Engineering an antibody Fv against ThiS

A surface that mixes charged side chains, nonpolar patches and exposed backbone poses a difficult chemical problem: a binder must cover the nonpolar parts while compensating the polar groups for the water it displaces. The site considered here, on the thiamine biosynthesis protein ThiS from Flexivirga, was such a surface, with arginines and acidic residues lying among leucines, prolines and aromatic rings.

Target sequence: MHEVTVRYWAAAQAAAGTHEERLTAADLGQLRDAALHAHPGLESVLRMSSFLLDGRRVDGSAALPADSIVEVLPPFAGG

Starting Fv: VH: QVQLQQPGAELVKPGASVKLSCKASGYTFLFTFMHWVKQRPGHGLEWIGEIFLLKGTANYNEKIQKKATLTADKSSSTAFMQLSSLTSEDSAVYYCARGEGTLGIDVWGAGTTVTVSS VL: DILLTQSPAILSVSPGERVSFSCRASQSVNDSLHWYQQRTNGSPRLLIKYVSESVSGIPSRFSGSGSGTDFTLSINSVESEDIANYYCQQSFIIPETFGSGTKLEIK

Co-folded model of the target and the binder:
């Protein structure tokens, strides 16, 4: 069973209504889908967010080790 | 706003190494990435890699020959790229640039021109 | 690795004309597609982020559109200061990649 911890920062935390939770996902694509299903209000925020595994940005092809921590980092600067 | 200061030029011999600096001022990189981009004369832009400044962790373009090692010093707000085993193909302008995830690279340094010649 | 193909390589237009730049991705990049201007001897400058979002300080004559794999940058009335190379860039898949570029010339 592939469970990971997702941590939401800033606008992602506000849209999810929580700082962190556990979700079932074996890769980043599955994690985004699981997070969006759990929190439909995340849609626009997730599109614009970086996803970090061990402090490194990962993309939708990235495998997620079981019990890893993925951080959702939306943009902080407005422009 | 953020400004990125790079030295203008470096002249190096084949086989040597060079360490390029990128000093940031203006603010707040802890949740941002510093990108490094190569541009050879007559060629387009090539992404070398990025470093997450808060943790000092780097991603590299695994599809090209690895020449670069990325580091950062948070206390001086300076990012570094060391290029090793230089050849004439490494003669290029090297940009450091700030990015915020998927929103693009919004602040660019003026670039450092590296010339590899005997 | 995502290949970004820009066409044509050179656009030659008269001042005041509308011009469009094409960028095609080898696979979907969702909306993580950005456009840059690079004048001779200059650094790249971000023009449009996230397909169509405006950037502070960029003239309103620049706009972007598209989705997935097919993207367009447009200048609705070209000015002489727009002479430059234009690049698209994707930030969806690592490694990030830039397009081959389109040079804009003014007749």
């Amino acid at each position: 069973m592939h469970e990971v911890t997702v941590r939401y920062w800033a606008a992602a935390q506000a849209a999810a209504g929580t700082h962190e939770e556990r979700l079932t996902a074996a890769d980043l694509g599955q994690l985004r889908d699981a997070a969006l299903h759990a929190h439909p209000g995340l849609e626009s925020v997730l599109r614009m967010s970086s996803f970090l595994l061990d402090g490194r940005r990962v993309d939708g092809s990235a495998a997620l080790p079981a019990d890893s921590i993925v951080e959702v980092l939306p943009p902080f600067a407005g422009g | 706003q953020v400004q990125l200061q790079q030295p203008g030029a470096e002249l190096v011999k084949p086989g040597a190494s060079v360490k390029l600096s990128c000093k940031a001022s203006g603010y707040t990189f802890l949740f941002t990435f510093m990108h490094w981009v190569k541009q050879r004369p007559g060629h387009g832009l090539e992404w070398i890699g990025e470093i997450f400044l808060l943790k000092g962790t780097a991603n590299y373009n695994e599809k090209i020959q690895k020449k670069a090692t990325l580091t950062a010093d948070k206390s001086s707000s300076t990012a570094f790229m060391q290029l090793s085993s230089l050849t004439s193909e490494d003669s290029a302008v090297y940009y450091c640039a700030r990015g915020e995830g998927t929103l693009g690279i919004d602040v660019w340094g003026a670039g450092t021109t590296v010339t590899v010649s005997s | 690795d995502i290949l970004l193909t820009q066409s044509p390589a050179i656009l030659s237009v008269s001042p005041g004309e509308r011009v469009s730049f094409s960028c095609r991705a080898s696979q979907s990049v969702n909306d993580s597609l950005h456009w840059y201007q690079q004048r001779t001897n200059g650094s790249p400058r971000l023009l449009i982020k996230y397909v169509s979002e405006s950037v502070s300080g960029i003239p309103s004559r620049f706009s972007g559109s598209g989705s997935g794999t097919d993207f367009t940058l447009s200048i609705n009335s070209v000015e002489s200061e727009d002479i430059a190379n234009y690049y698209c860039q994707q930030s969806f898949i690592i490694p990030e990649t830039f397009g081959s570029g389109t040079k804009l010339e003014i007749k």

All structures and binding effects described here were computed and would need confirmation by experiment. Binder residues carry the label VH or VL, unlabelled residues belong to the target, and numbering runs sequentially along each chain rather than by an antibody scheme.

Trial 1. VH E50G was paired with VH T102S. The glutamate had formed a salt bridge with R57, and the threonine a hydrogen bond to the M48 backbone. With the starting design as the baseline, the pair lowered predicted affinity and was discarded. Serine still bonded to M48, whereas glycine made no steady contact, so the missing salt bridge was the likelier cause.

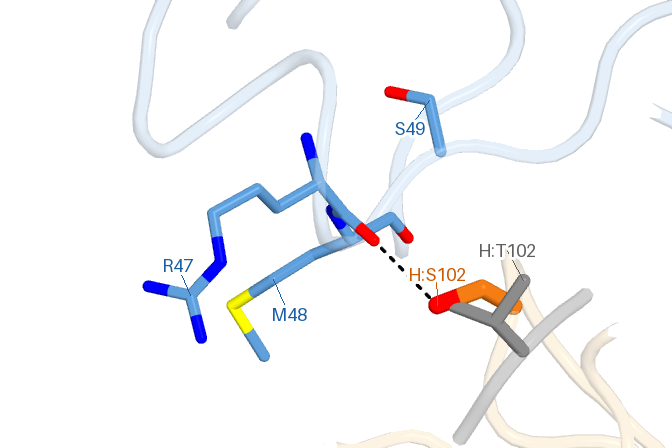
VH T102S near target R47, M48 and S49, with the old side chain gray, the new one orange and target residues blue. Dashes in these pictures mark polar contacts in a single prediction; the description keeps to bonds found in a majority of the models.

Trial 2. VH L103K replaced a leucine lying against M48 and P75, and VL F92Y changed a ring that grazed D59. This variant was expected to bind less tightly than the starting design and was set aside. Tyrosine remained peripheral, but lysine lost P75, and VH T102 lost its bond to M48. Placing a charge beside nonpolar side chains probably contributed.

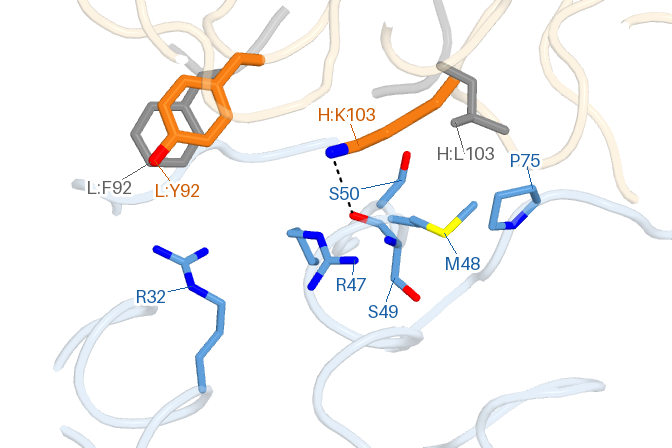
VH L103K and VL F92Y, with target residues including R47, M48 and P75.

Trial 3. VL S32Y enlarged a serine that had no steady contact with the target. Introducing it brought an improvement in computed binding, and the variant became the best design so far. Tyrosine lay against R47 and hydrogen-bonded to its backbone. This added reach apparently outweighed losses elsewhere, including the salt bridge from VL D31 to R47.

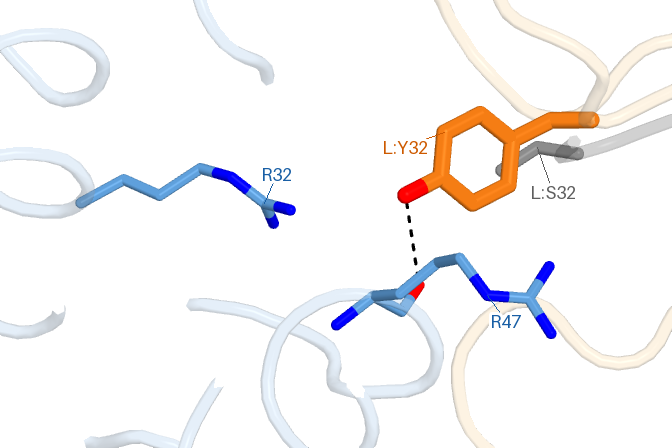
VL S32Y with target R32 and R47.

Trial 4. VH F33W enlarged a ring nestled among S50, L52, R57 and L73. With this edit, the Fv was modelled as a far looser partner than the best design so far, and phenylalanine stayed. Tryptophan touched the same residues, but contacts elsewhere disappeared, including VH E100 with P75 and the bond from VH T102 to M48. In this version of the Fv, the extra bulk seemed to disturb its surroundings.

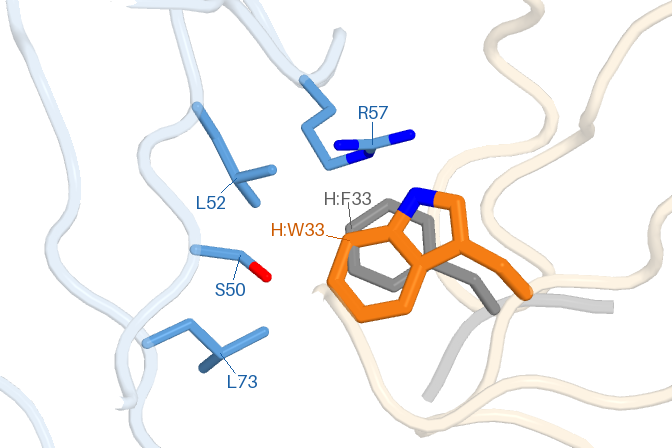
VH F33W with target S50, L52, R57 and L73.

Trial 5. VH F33Y added a hydroxyl to the same closely surrounded ring. With it in place, the Fv was predicted to bind far worse than the best design so far, and the edit was dropped. Tyrosine hydrogen-bonded to S50 but lost L52 and L73, and the binder shifted on the target. Accommodating the hydroxyl may have cost more in packing than its bond returned.

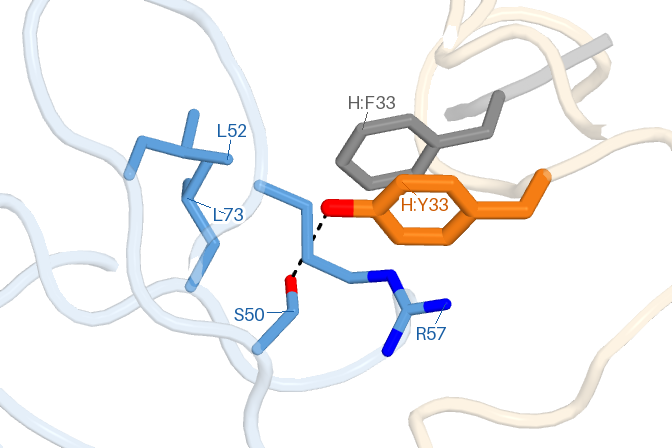
VH F33Y with target S50, L52, R57 and L73.

Trial 6. VH T28N came with VH K55Y. The threonine had no lasting contact, and the lysine, initially paired with E71, by now rested only on G55. Predicted binding went up, and both edits entered the best design so far. Asparagine made no steady contact either, while tyrosine covered L52, G55 and E71 and hydrogen-bonded to E71. A ring with a polar tip plausibly suited this mixed patch, although its effect was not isolated.

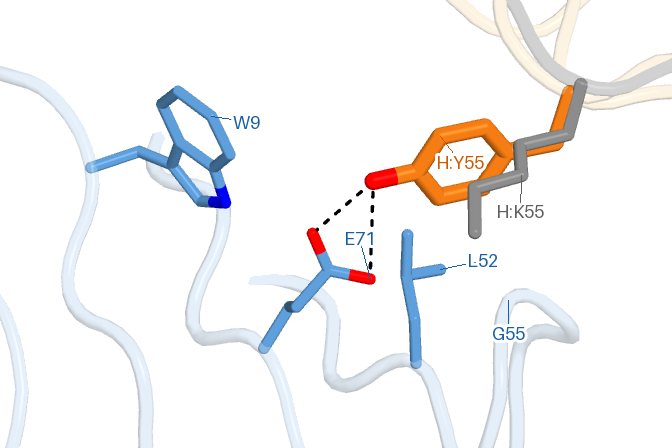
VH K55Y with target W9, L52, G55 and E71.

Trial 7. VH A58I altered a residue whose backbone hydrogen-bonded to R56. Relative to the best design so far, computed affinity remained near baseline, and alanine was retained. Isoleucine made the same bond, presumably because a main-chain interaction depended little on the side chain.

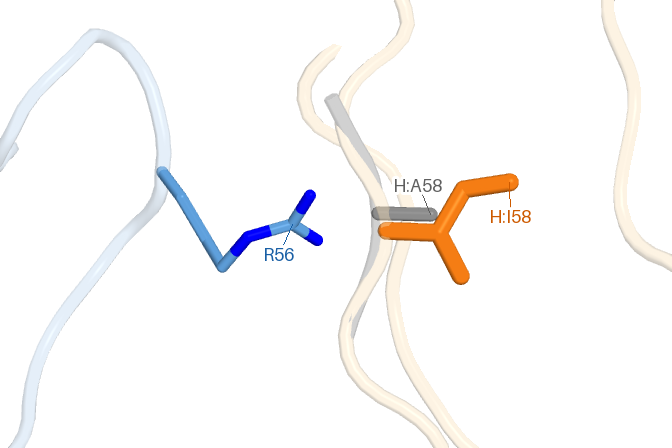
VH A58I with target R56.

Trial 8. VH G101S was combined with VL D31I, VL S91N and VL I93G. The glycine had brushed M48, S50 and P75, the aspartate R47, and the serine R57, while the isoleucine had rested against D59. This variant was expected to bind more tightly than the best design so far and replaced it. VH S101 fitted against S49, P74 and P75 and bonded to the L73 and P74 backbone, and VL I31 lay along R47. VL N91 and VL G93 made only glancing contact. Either set of closer contacts could have helped, but this trial could not separate them.

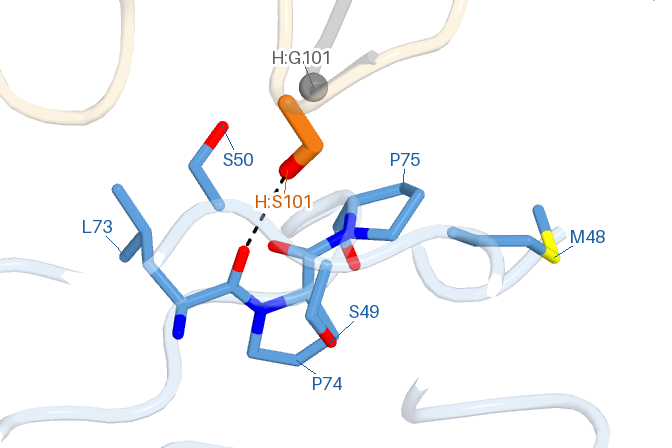
VH G101S with target residues including S49, L73, P74 and P75.

Trial 9. VH F33W was tried with VH S101G. The phenylalanine had touched S50, R57 and L73, and the serine had bonded to the L73 and P74 backbone. The pair brought no clear shift in predicted binding from the best design so far and was not adopted. Tryptophan added L52, and the glycine backbone bonded to S50. Glycine had also occupied VH 101 in trial 4, so the new tolerance of tryptophan probably arose from other edits adopted since, though the contacts did not show how.

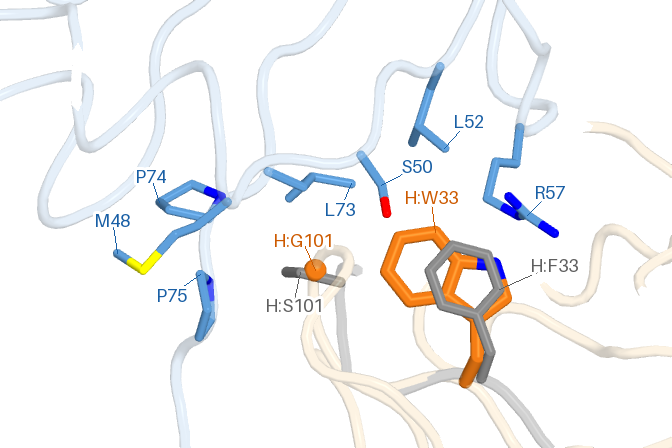
VH F33W and VH S101G, with target residues including S50, L52, R57 and L73.

Trial 10. VH N59H replaced an asparagine hydrogen-bonded to the R57 backbone. The edited Fv was modelled as a looser partner than the best design so far and was discarded. Histidine only skimmed R56 and R57, suggesting that its ring could not reproduce the bonding geometry of the amide.

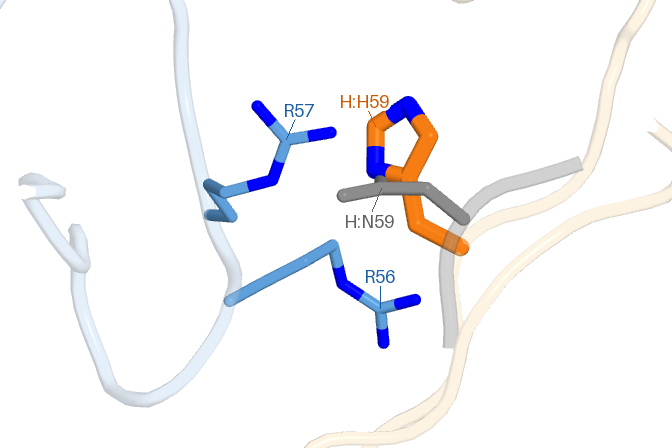
VH N59H with target R56 and R57.

Trial 11. VH F31S, VH L54E, VH Y55V and VH T102L were made together. The phenylalanine had touched W9 and F76, the leucine W9, and the tyrosine L52, G55 and E71, while the threonine had bonded to the R47 and M48 backbone. With these edits in place, predicted binding was far worse than for the best design so far, and none was kept. The first three positions largely lost contact, and VH L102 lay against S49 and R57 without hydrogen bonds. Lost nonpolar cover and lost backbone bonds probably shared the blame.

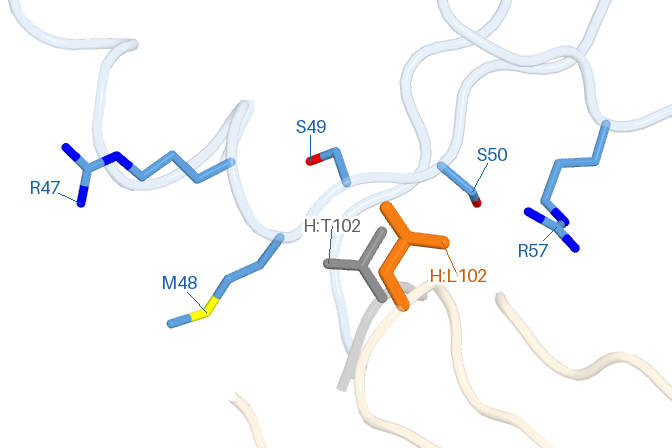
VH T102L with target residues including R47, M48, S49 and R57.

Trial 12. VL I31Y replaced an isoleucine resting against R47. Computed binding stayed about level with the best design so far, which kept its isoleucine. Tyrosine also lay against R47, suggesting that either side chain supplied enough surface.

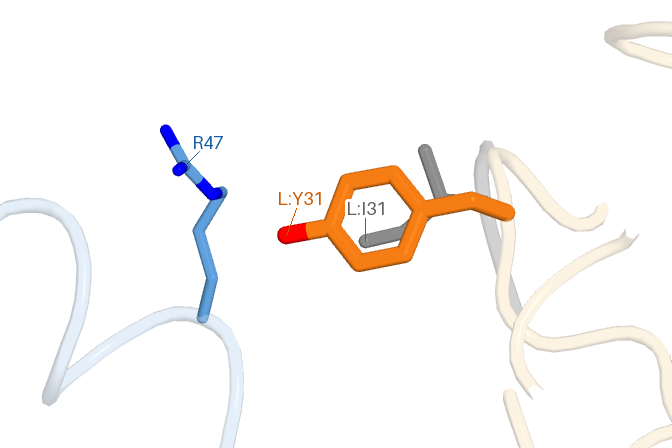
VL I31Y with target R47.

Trial 13. VH Y55P removed the ring that spanned L52, G55 and E71. With the best design so far as the baseline, it lowered predicted affinity and was rejected. Proline reached only G55, and the bond to E71 was gone. This supported a contribution from tyrosine, although proline might also have distorted the loop.

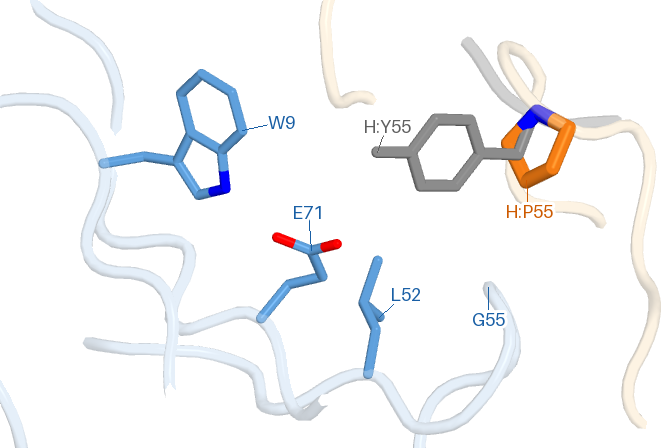
VH Y55P with target W9, L52, G55 and E71.

Trial 14. VH E50G, VH Y55L, VH S101A and VH L103S changed residues that had engaged, respectively, R57, the patch around E71, the L73 and P74 backbone, and P75. The variant was expected to bind far less tightly than the best design so far and was set aside. Alanine preserved the packing of serine and bonded through its backbone to S50, but the other positions kept little or no contact. Losing the salt bridge, the E71 bond and leucine's contact with P75 together was the likely cause.

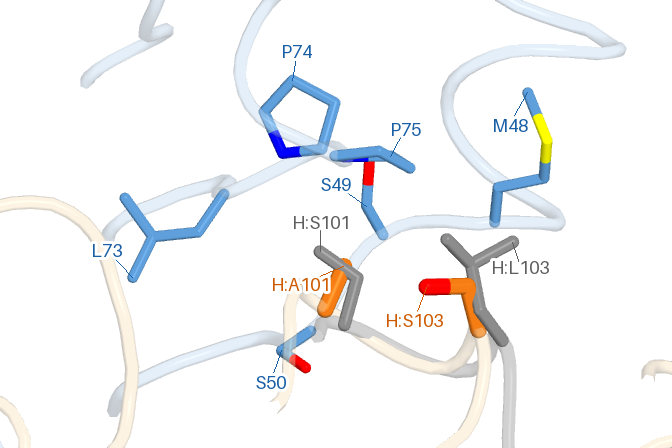
VH S101A and VH L103S, with target residues including S49, S50, P74 and P75.

Trial 15. VH N28L, VH E50I, VH L54H and VH L103I were combined. The asparagine had no steady partner, the glutamate had paired with R57, and the leucines had touched W9 and P75, respectively. The result was a large decline in computed binding from the best design so far, and the edits were dropped. The variant could not be placed reliably on the target, leaving its contacts unknown. Removal of the acid beside R57 was one plausible contributor.

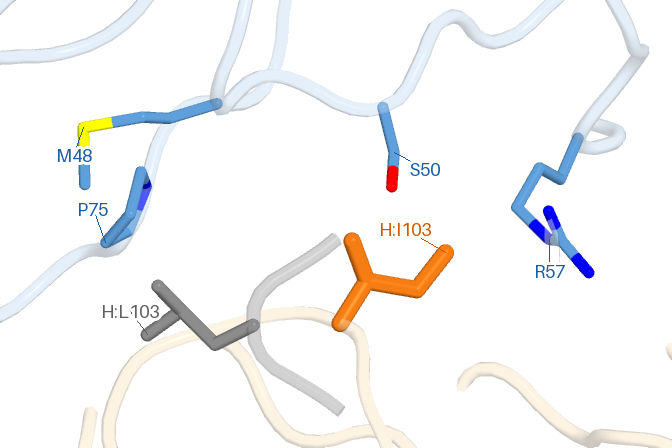
VH L103I laid onto the earlier design's pose, with target M48, S50, R57 and P75.

Trial 16. VH F31V, VH N59W, VH S101V and VH L103W altered the respective partners of W9 and F76, the R57 backbone, the L73 and P74 backbone, and P75. The Fv was modelled as a far looser partner than the best design so far and was discarded. No dependable binding geometry emerged, so crowding by the larger side chains remained a conjecture.

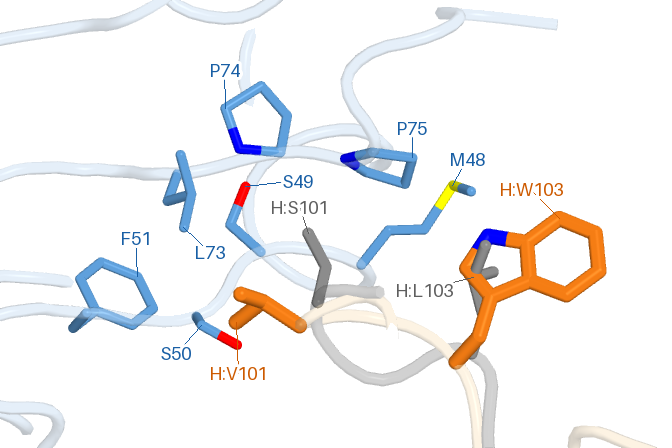
VH S101V and VH L103W laid onto the earlier design's pose, with target residues including M48, S50, L73 and P75.

Trial 17. VH S101G alone removed the side chain that touched S49, P74 and P75 and bonded to the target backbone. With glycine in place, the Fv was predicted to bind about as well as the best design so far, and serine stayed. A bond from the glycine backbone to S50 perhaps compensated. The gain in trial 8 therefore probably owed more to the VL edits as a group than to the conspicuous bonds of serine.

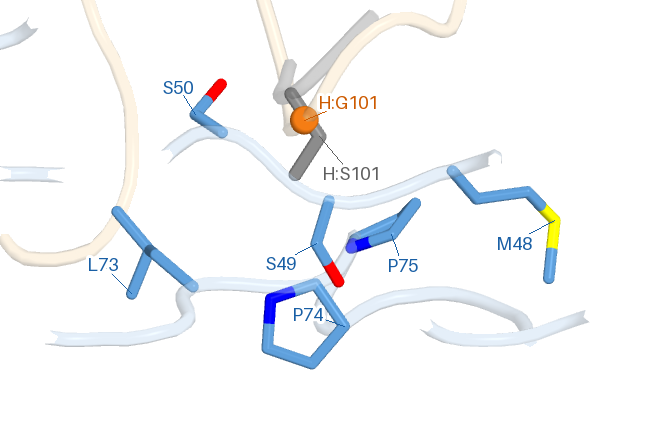
VH S101G with target residues including S49, S50, L73, P74 and P75.

The best design overall came from trial 8 and carried VH T28N, VH K55Y, VH G101S, VL D31I, VL S32Y, VL S91N and VL I93G. It was predicted to bind far better than the starting Fv, with a confidently modelled interface.

Final Fv: VH: QVQLQQPGAELVKPGASVKLSCKASGYNFLFTFMHWVKQRPGHGLEWIGEIFLLYGTANYNEKIQKKATLTADKSSSTAFMQLSSLTSEDSAVYYCARGESTLGIDVWGAGTTVTVSS VL: DILLTQSPAILSVSPGERVSFSCRASQSVNIYLHWYQQRTNGSPRLLIKYVSESVSGIPSRFSGSGSGTDFTLSINSVESEDIANYYCQQNFGIPETFGSGTKLEIK

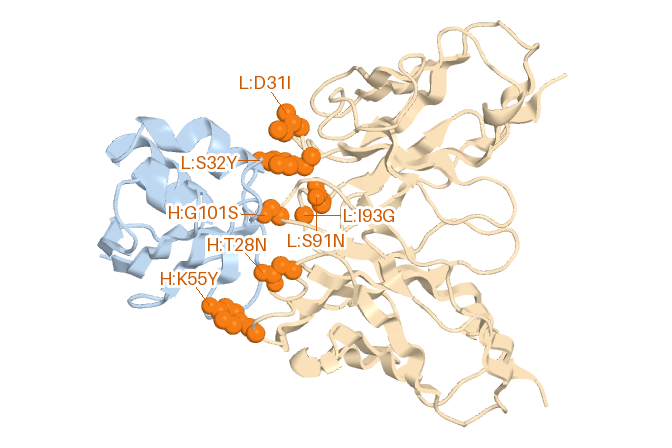
The final complex, with the target pale blue, the binder pale orange and side chains that differ from the start as orange spheres.

The predictions favored different treatment for different target arginines. R57 was paired with acids, VH E50 and VL E96, and its backbone with the amide of VH N59. R47 was better served by uncharged cover from tyrosine at VL 32 and isoleucine or tyrosine at VL 31. The patch of L52, G55 and E71 favored tyrosine at VH 55. Nonpolar side chains at VH 31, VH 33, VH 52, VH 54 and VH 103 covered W9, L52, L73, P75 and F76, while a small hydroxyl-bearing residue at VH 102 met the M48 backbone, although most of these positions were never tested alone.

VH 58 tolerated isoleucine, and VH 101 accepted serine or glycine. Phenylalanine was the safest choice at VH 33, where tyrosine fared poorly and tryptophan depended on the rest of the Fv. The predictions also disfavored histidine at VH 59, proline at VH 55, and combinations that removed the acid at VH 50 or put polar side chains against the nonpolar patches.